# Reading a minibinder's interface with an Rrf2 family regulator, swap by swap

The starting design was an 89-residue minibinder modelled against a bacterial Rrf2 family transcriptional regulator. Nothing was tested in an assay, so all structures and effects on binding here are model predictions.

Target: MLSKTCDYGLRAVLYVATCLDREYISIGEISEKLNISFHFLTKILQKLTDKNLLISFRGPKGGVKLTRPAGTITLLEIIQAIEGPDFFDKCLLGLEKCKDDNQCPLHQHWSPLRLQLKNLFQQNTLETMAEMLKTNQFRITDLTVRF

Starting binder: GRSRYLGFPLTPREIRVFKDFERAFARARSHEEALEATREAIRRLAGSAEIYNTAVRILEEFSPGMSPLSLRFFSLALLAQVAKESRAQ

Backbone model:
């Protein structure tokens, strides 16, 4: 569904949103927490900076911060910054499974699923997702945990 | 609440199903355990065998290879659609 780039991008900004006691979070710290190469993470974060969702600062005490309060930044904004504005007009479930939609059962009977996903991402902010992490309700939203 | 998941109000019964789903999904230790949480929620929401079978087929066809984050959002969207389809019957 979401690309690896997008998945890591969401997890990166979600980690930043949970760090309420610090203004700037170093890229190295995020790289360590997500277990992702520094170079790959920097590329992802640059996309978010280019879309004015992050501010970055150089130097040994530098890093990134959100440009707006976490409660004003939707998951949809993050996804569209990484995947492009037409992401939900294309394949929802990954390029390989949805390349020829006319053969996919999802397209005929469940085409509204694409709209439901878009609405879900619009209704959730970095703040609502960070609140779920604080309650420890979702092991899978822990930035350091995978199946 | 309703604003986190669907953009429309959920009935008290549907809210309970979504909350039980979230708890089970959060405790899942494998992709298959996460899928089972989703299947159980589909079973509780589906208004007909047709809706149930269609939703489970969609889940099984498209869930392989999803990260936990992707699978959670996919499952929530699928559950929302199941609830919506079941209300329309």
């Amino acid at each position: 569904m979401l690309s690896k780039t997008c998945d890591y991008g969401l997890r990166a900004v979600l980690y930043v949103a949970t760090c309420l006691d610090r203004e700037y979070i170093s890229i190295g710290e995020i790289s360590e927490k997500l277990n992702i190469s520094f170079h790959f993470l920097t590329k992802i974060l640059q996309k978010l900076t280019d879309k004015n969702l992050l501010i970055s600062f150089r130097g040994p005490k530098g890093g990134v911060k959100l440009t707006r309060p976490a409660g004003t930044i939707t998951l949809l904004e993050i996804i569209q910054a990484i995947e492009g504005p037409d992401f939900f007009d294309k394949c929802l479930l990954g390029l390989e499974k949805c390349k020829d939609d006319n053969q996919c059962p999802l397209h005929q009977h469940w085409s509204p699923l694409r709209l439901q996903l878009k609405n879900l991402f619009q209704q959730n902010t970095l703040e609502t997702m960070a609140e779920m992490l604080k309650t420890n309700q979702f092991r899978i939203t822990d930035l350091t945990v995978r199946f | 609440g309703r604003s986190r998941y669907l953009g429309f109000p959920l009935t008290p019964r549907e809210i309970r199903v979504f909350k039980d789903f979230e708890r089970a999904f959060a405790r899942a230790r494998s992709h298959e355990e996460a899928l089972e949480a989703t299947r159980e929620a589909i079973r509780r929401l589906a208004g007909s065998a047709e809706i149930y079978n269609t939703a489970v087929r969609i889940l099984e066809e498209f869930s392989p290879g999803m990260s936990p984050l992707s699978l959670r959002f996919f499952s929530l969207a699928l559950l929302a659609q199941v609830a919506k389809e079941s209300r329309a019957q």

Most of the contact came from the binder's fourth helix. Its Phe73 sat among target Leu75, Leu120, Phe121 and Met129, its Phe74 met target Met1, Leu93 and Leu113, and its Ala77 lay against target Gln116 and Leu117. Binder Ser67 and Gln81 hydrogen-bonded to target Asp7 and Gln116, respectively. On the flanks, the third helix covered target Leu106, while the first two reached target Phe138 and Phe147.

Each step applied swaps, always binder positions, to the template, meaning the best design so far. Swaps were carried forward only if the variant beat it.

## Step 1: M66A/A77V

M66A/A77V came out as probably much looser than the template. Binder Ala77 had rested against target Gln116 and Leu117. Valine also reached Leu113 and Leu120, but the binder shifted, and its Leu69, Phe74 and Gln81 each lost some packing. A branched side chain may have been too bulky where the helices meet closely. However, shortening loop residue Met66 also removed a light touch on target Leu93, so the blame could not be assigned.

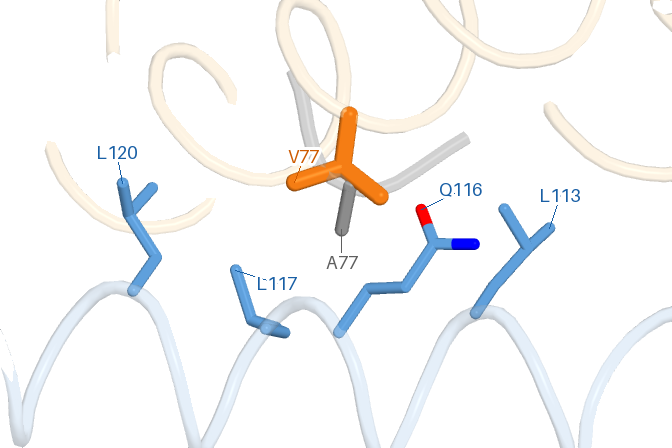
A77V with target Leu113, Gln116, Leu117 and Leu120; close-ups show the old side chain in gray, the new in orange and target residues in blue. Dashes in these pictures mark polar contacts in a single prediction; some don't hold up in repeat predictions, and the text doesn't count them.

## Step 2: R29E/F73M

When R29E/F73M was introduced, predicted binding declined. Met73 kept the phenylalanine's contacts with target Leu120, Phe121 and Met129 but lost Leu75, suggesting that a flexible chain filled this hydrophobic pocket less well than a ring. The charge reversal at binder loop position 29 also ended a faint contact with target Phe147 and may have contributed.

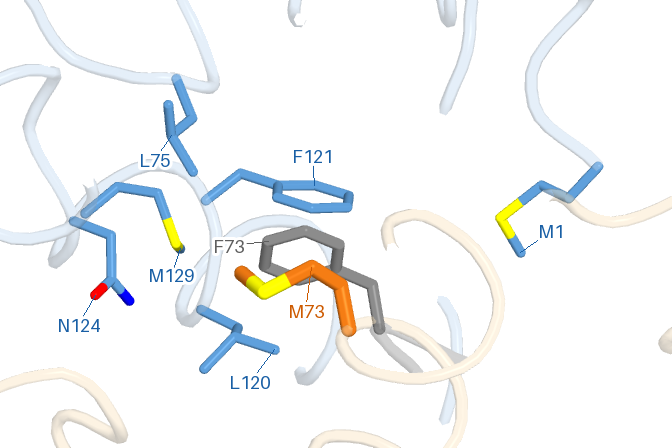
F73M among target Met1, Leu75, Leu120, Phe121, Asn124 and Met129.

## Step 3: A34M

The predicted outcome of A34M was a large improvement, and this variant became the template. Ala34, in the binder's second helix, had touched target Phe147, yet methionine made no lasting target contact. The gains appeared elsewhere: the backbone of binder Gly7 hydrogen-bonded to target Asn119, and binder Phe73 picked up target Leu2. Methionine may have altered the binder's internal packing and so how it presented its surface, though the contacts did not establish that.

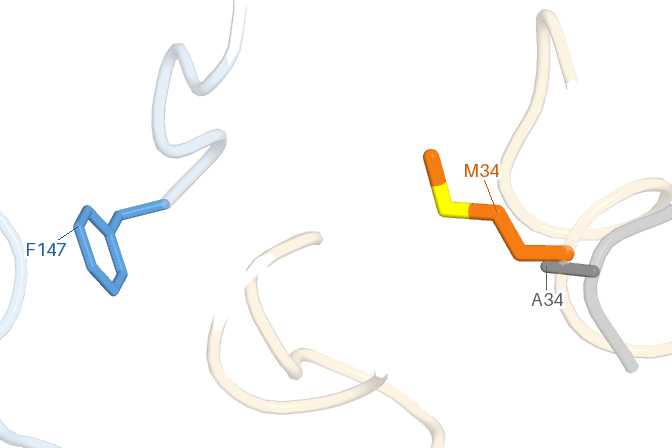
A34M and target Phe147.

## Step 4: A26S/T54Q

In the A26S/T54Q variant, the modelled bond with the target was much weaker than in the template. Ala26, in the binder's first helix, had nestled against target Asn136 and Phe138, and serine kept only Phe138. In the third helix, Gln54 replaced threonine's packing against target His109 with a hydrogen bond. Binder Phe73 also lost target Leu2. Polar groups pay a price for shedding water, which the new bond may not have covered, but neither swap was tested alone.

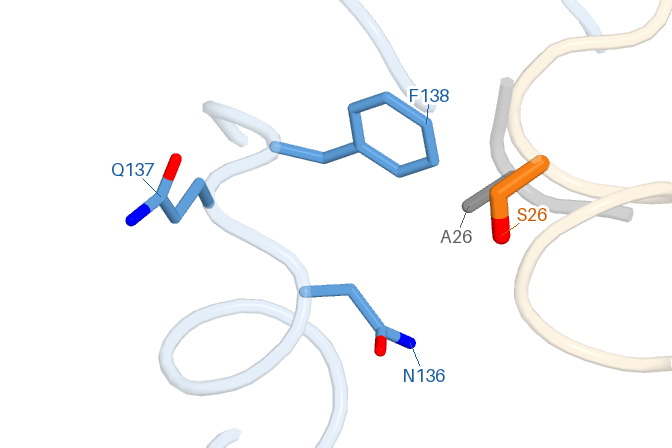
A26S beside target Asn136, Gln137 and Phe138.

## Step 5: L6E/E61G

L6E/E61G was predicted to bind far more loosely. Binder Leu6 had touched target Met132 and made a backbone hydrogen bond to Asn124, while binder Glu61 had leaned on target Leu106. Neither replacement held a steady contact. The binder moved, and its Gly7, Phe8 and Glu22 lost contacts too. A charge beside methionine and a helix-loosening glycine were both plausible causes.

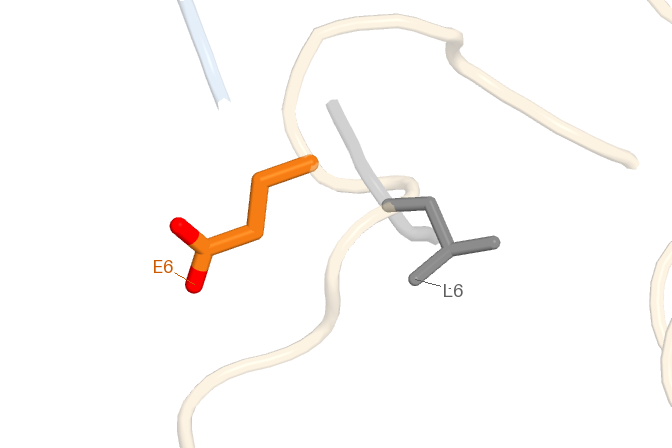
L6E, with the old binder overlaid on the new pose and no target residue near enough to draw.

## Step 6: R72L/K84A

With R72L/K84A, computed binding improved, and both swaps joined A34M in the template. In the fourth helix, Arg72 had lain against target Leu133, whereas leucine settled against Phe138. Position 84 only grazed target Gln116 as either lysine or alanine. Binder Met66 gained target Met1, and binder Leu69 lost target Leu10. Leucine plausibly suited the greasy patch better than a charged residue, but the pair shared the credit and also removed positive charge at both sites.

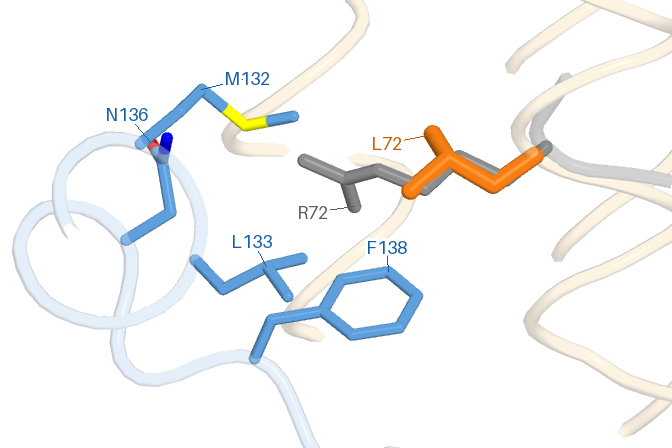
R72L near target Met132, Leu133, Asn136 and Phe138.

## Step 7: L76F/L78A

L76F/L78A left predicted engagement of the target essentially unchanged. Both positions lay in the binder's fourth helix. Phe76 kept leucine's contact with target Leu120 and added Met132, while Ala78 gave up most of the contact with target Leu113. A gain and a loss may have cancelled, or neither mattered much.

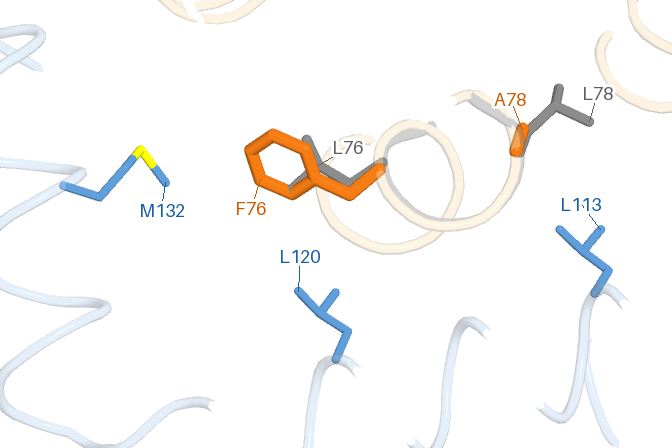
L76F and L78A with target Leu113, Leu120 and Met132.

## Step 8: A26G/F62Q

The A26G/F62Q variant was expected to bind about as strongly as the template. Phe62, in the binder's third helix, had covered target Leu95, Lys97, Cys98 and Leu106, while glutamine lay against Leu93 and Leu106. Gly26 only brushed target Asn136, Gln137 and Phe138. Neither the ring nor the methyl seemed essential, so lost packing at position 26 was unlikely to explain step 4 by itself.

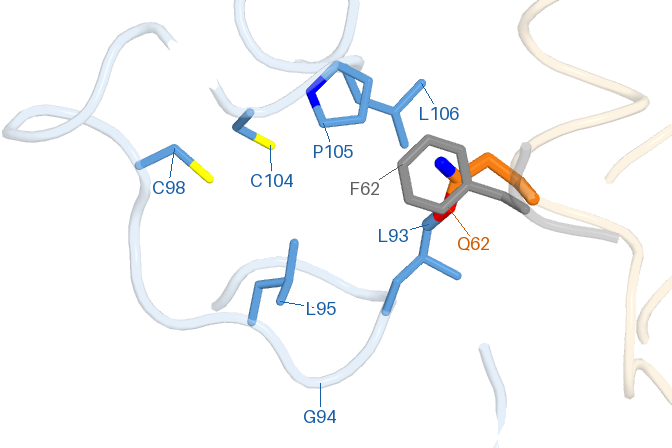
F62Q beside target Leu93, Gly94, Leu95, Cys98, Cys104, Pro105 and Leu106.

## Step 9: F25V/L78M

F25V/L78M was probably indistinguishable from the template. Val25, in the binder's first helix, still touched target Phe138, and Met78 still touched target Leu113. Target Met1 traded binder Met66 for Phe74. Both swaps preserved hydrophobic character and the original partner, which may be why they were tolerated.

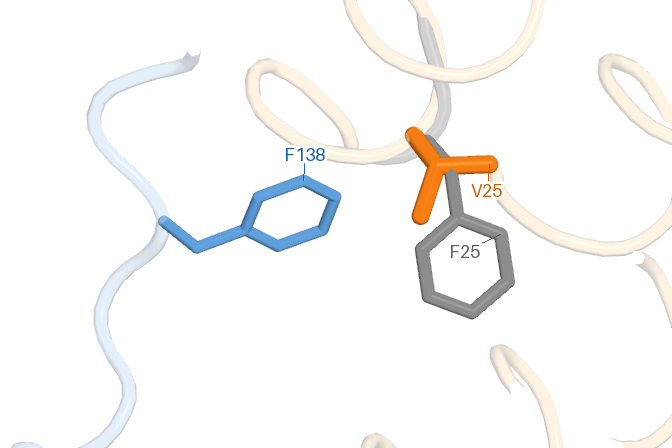
F25V next to target Phe138.

## Step 10: L6F/L76R

Once L6F/L76R went in, modelled binding declined. Phe6 kept the backbone hydrogen bond to target Asn124 and added contacts with Thr128 and Met132. Arg76 reached target Leu120 and Met132, as phenylalanine had in step 7, but brought a charge to that nonpolar surface. This was a plausible cost, although the larger ring at position 6 could not be ruled out. Elsewhere, binder Phe62 lost target Leu106 and binder Met66 lost target Met1.

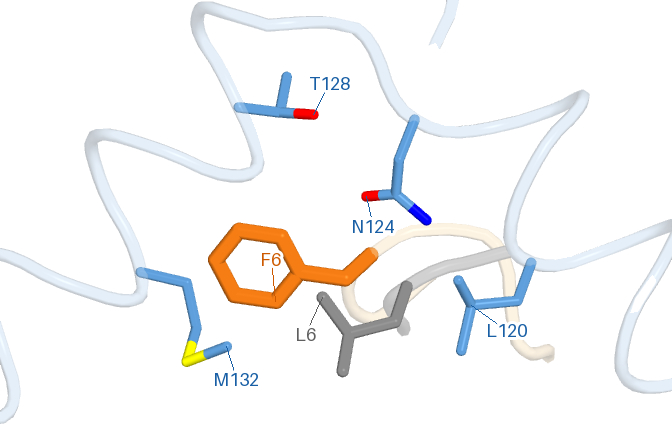
L6F with target Leu120, Asn124, Thr128 and Met132.

## Step 11: F62M

For F62M, the computed result was no real change. Methionine kept target Leu95 but let go of Lys97, Cys98 and Leu106, while binder Leu69 and Phe74 gained target Leu10 and Trp110, respectively. This single swap showed that the ring was dispensable in the model, perhaps because neighbours compensated.

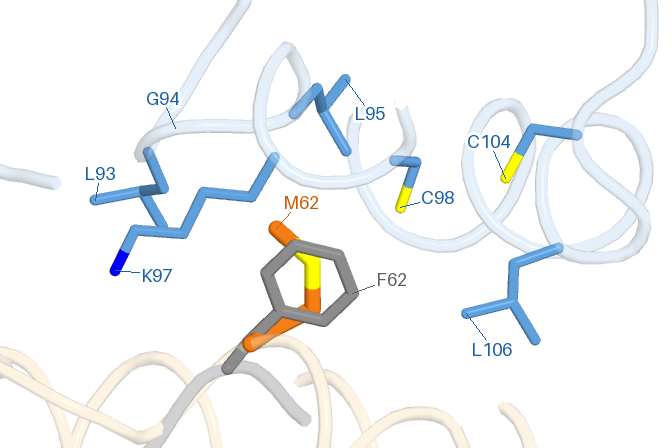
F62M near target Leu93, Gly94, Leu95, Lys97, Cys98, Cys104 and Leu106.

## Step 12: R57E/F62M

In the R57E/F62M variant, predicted binding matched the template. Arg57, in the binder's third helix, had rested on target Pro105, and glutamate made no steady contact. Met62 this time lay against target Leu93 in place of phenylalanine's partners. Since F62M alone was neutral, the charge reversal apparently cost little.

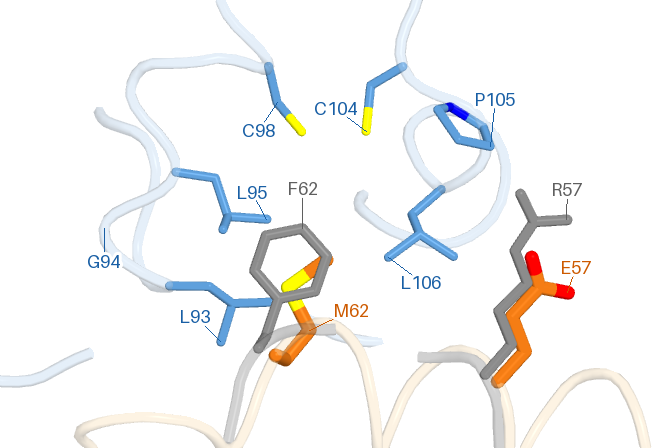
F62M and R57E with target Leu93, Gly94, Leu95, Cys98, Cys104, Pro105 and Leu106.

## Step 13: F74I/A84M

F74I/A84M looked about as tight as the template in the model. Binder Phe74 had pressed against target Leu93 and Leu113, whereas isoleucine only skimmed Met1 and Leu117. Met84 stayed marginal beside target Gln116. Binder Ser70 gained a hydrogen bond to the backbone of target Leu2, and binder Leu69 regained target Leu10, possibly offsetting the missing ring.

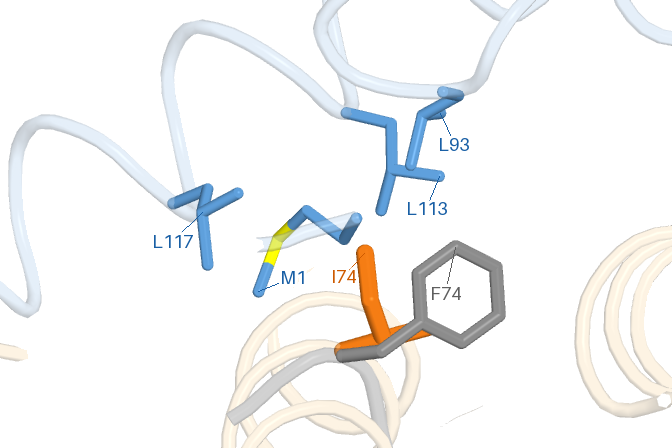
F74I among target Met1, Leu93, Leu113 and Leu117.

## Step 14: P68W/A80H

When P68W/A80H was added, expected binding held steady. Pro68, early in the binder's fourth helix, had only grazed target Phe138. Tryptophan spread across target Arg11, Leu133 and much of the tail from Phe138 to Phe147, hydrogen-bonding to the Thr141 backbone. His80, like alanine, hardly met target Gln116. Binder Gly7 lost its bond to target Asn119 and binder Gln81 lost target Pro112, so the larger footprint may have come at a price elsewhere.

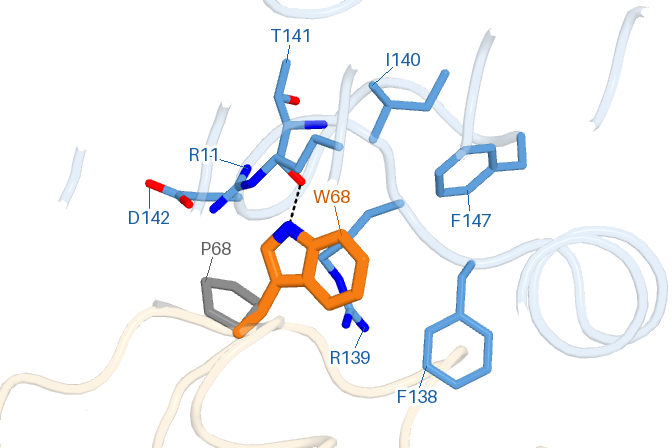
P68W with target Arg11, Phe138, Arg139, Ile140, Thr141, Asp142 and Phe147.

## Step 15: F8M/I58H

The modelled effect of F8M/I58H on engagement was negligible. Phe8, on a binder strand, had covered target Gln116 and Leu120, and methionine made no stable contact. Ile58, in the third helix, had touched target Leu106 and His109, and histidine kept only Leu106. The Gly7 hydrogen bond vanished while binder Ser70 bonded to the target Leu2 backbone. The contacts did not clearly explain why so much could go without penalty.

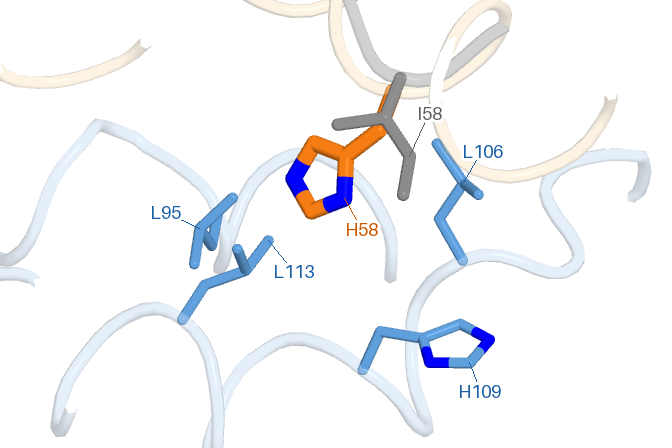
I58H beside target Leu95, Leu106, His109 and Leu113.

## Step 16: R23Q/I58H

In the R23Q/I58H variant, the computed bond was about as strong as in the template. Position 23, in the binder's first helix, remained at the fringe of target Asn136. His58 now kept target His109 and lost Leu106, the reverse of step 15, suggesting a tolerant site with no strongly preferred arrangement.

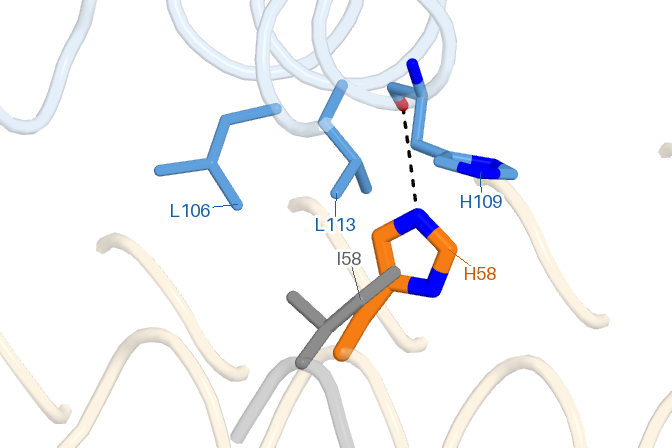
I58H with target Leu106, His109 and Leu113.

## Step 17: F8Y

F8Y was predicted to be neither tighter nor looser. Tyrosine retained phenylalanine's contacts with target Gln116 and Leu120, reached Asn119 and hydrogen-bonded to the Gln116 backbone. The new bond may simply have replaced one that the hydroxyl would otherwise make with water.

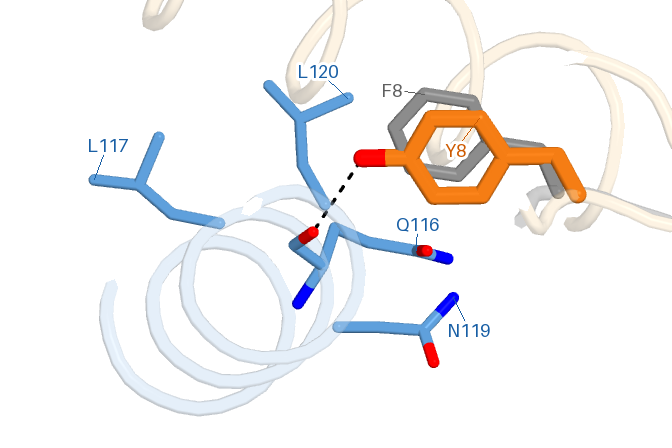
F8Y against target Gln116, Leu117, Asn119 and Leu120.

## The resulting design

The best design was the template from step 6, carrying A34M/R72L/K84A. It was predicted to bind far better than the start, with a confidently modelled interface.

Final binder: GRSRYLGFPLTPREIRVFKDFERAFARARSHEEMLEATREAIRRLAGSAEIYNTAVRILEEFSPGMSPLSLLFFSLALLAQVAAESRAQ

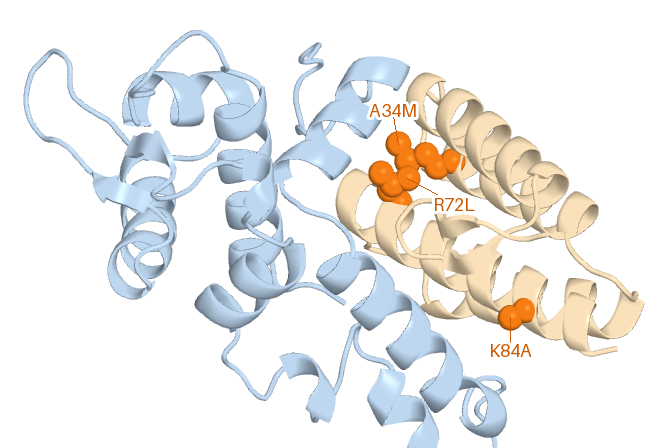
The whole final complex, with the target pale blue, the binder pale orange and side chains that differ from the start as orange spheres.

## What this target wants from a binder

The predictions favored a hydrophobic fourth helix laid along target Leu113, Leu117 and Leu120. On the binder, that meant aromatic Phe73 in the pocket by target Phe121 and Met129, small Ala77, nonpolar position 76, and Leu72 beside target Phe138, paired with Ala84. Binder Leu6, Gly7, Ser67 and Gln81 supplied the surrounding hydrogen bonds. Met34 was the only swap shown to help alone, apparently indirectly.

Binder positions 8, 25, 57, 58, 62, 68, 74 and 78 accepted the alternatives tried, and extra contacts were no guarantee of better predicted binding. The predictions argued against charge at 6 or 76, a large ring at 6, valine at 77, methionine at 73, glycine at 61 and the polar pair Ser26/Gln54. Each of those warnings came from a double swap, so the individual culprits remained uncertain.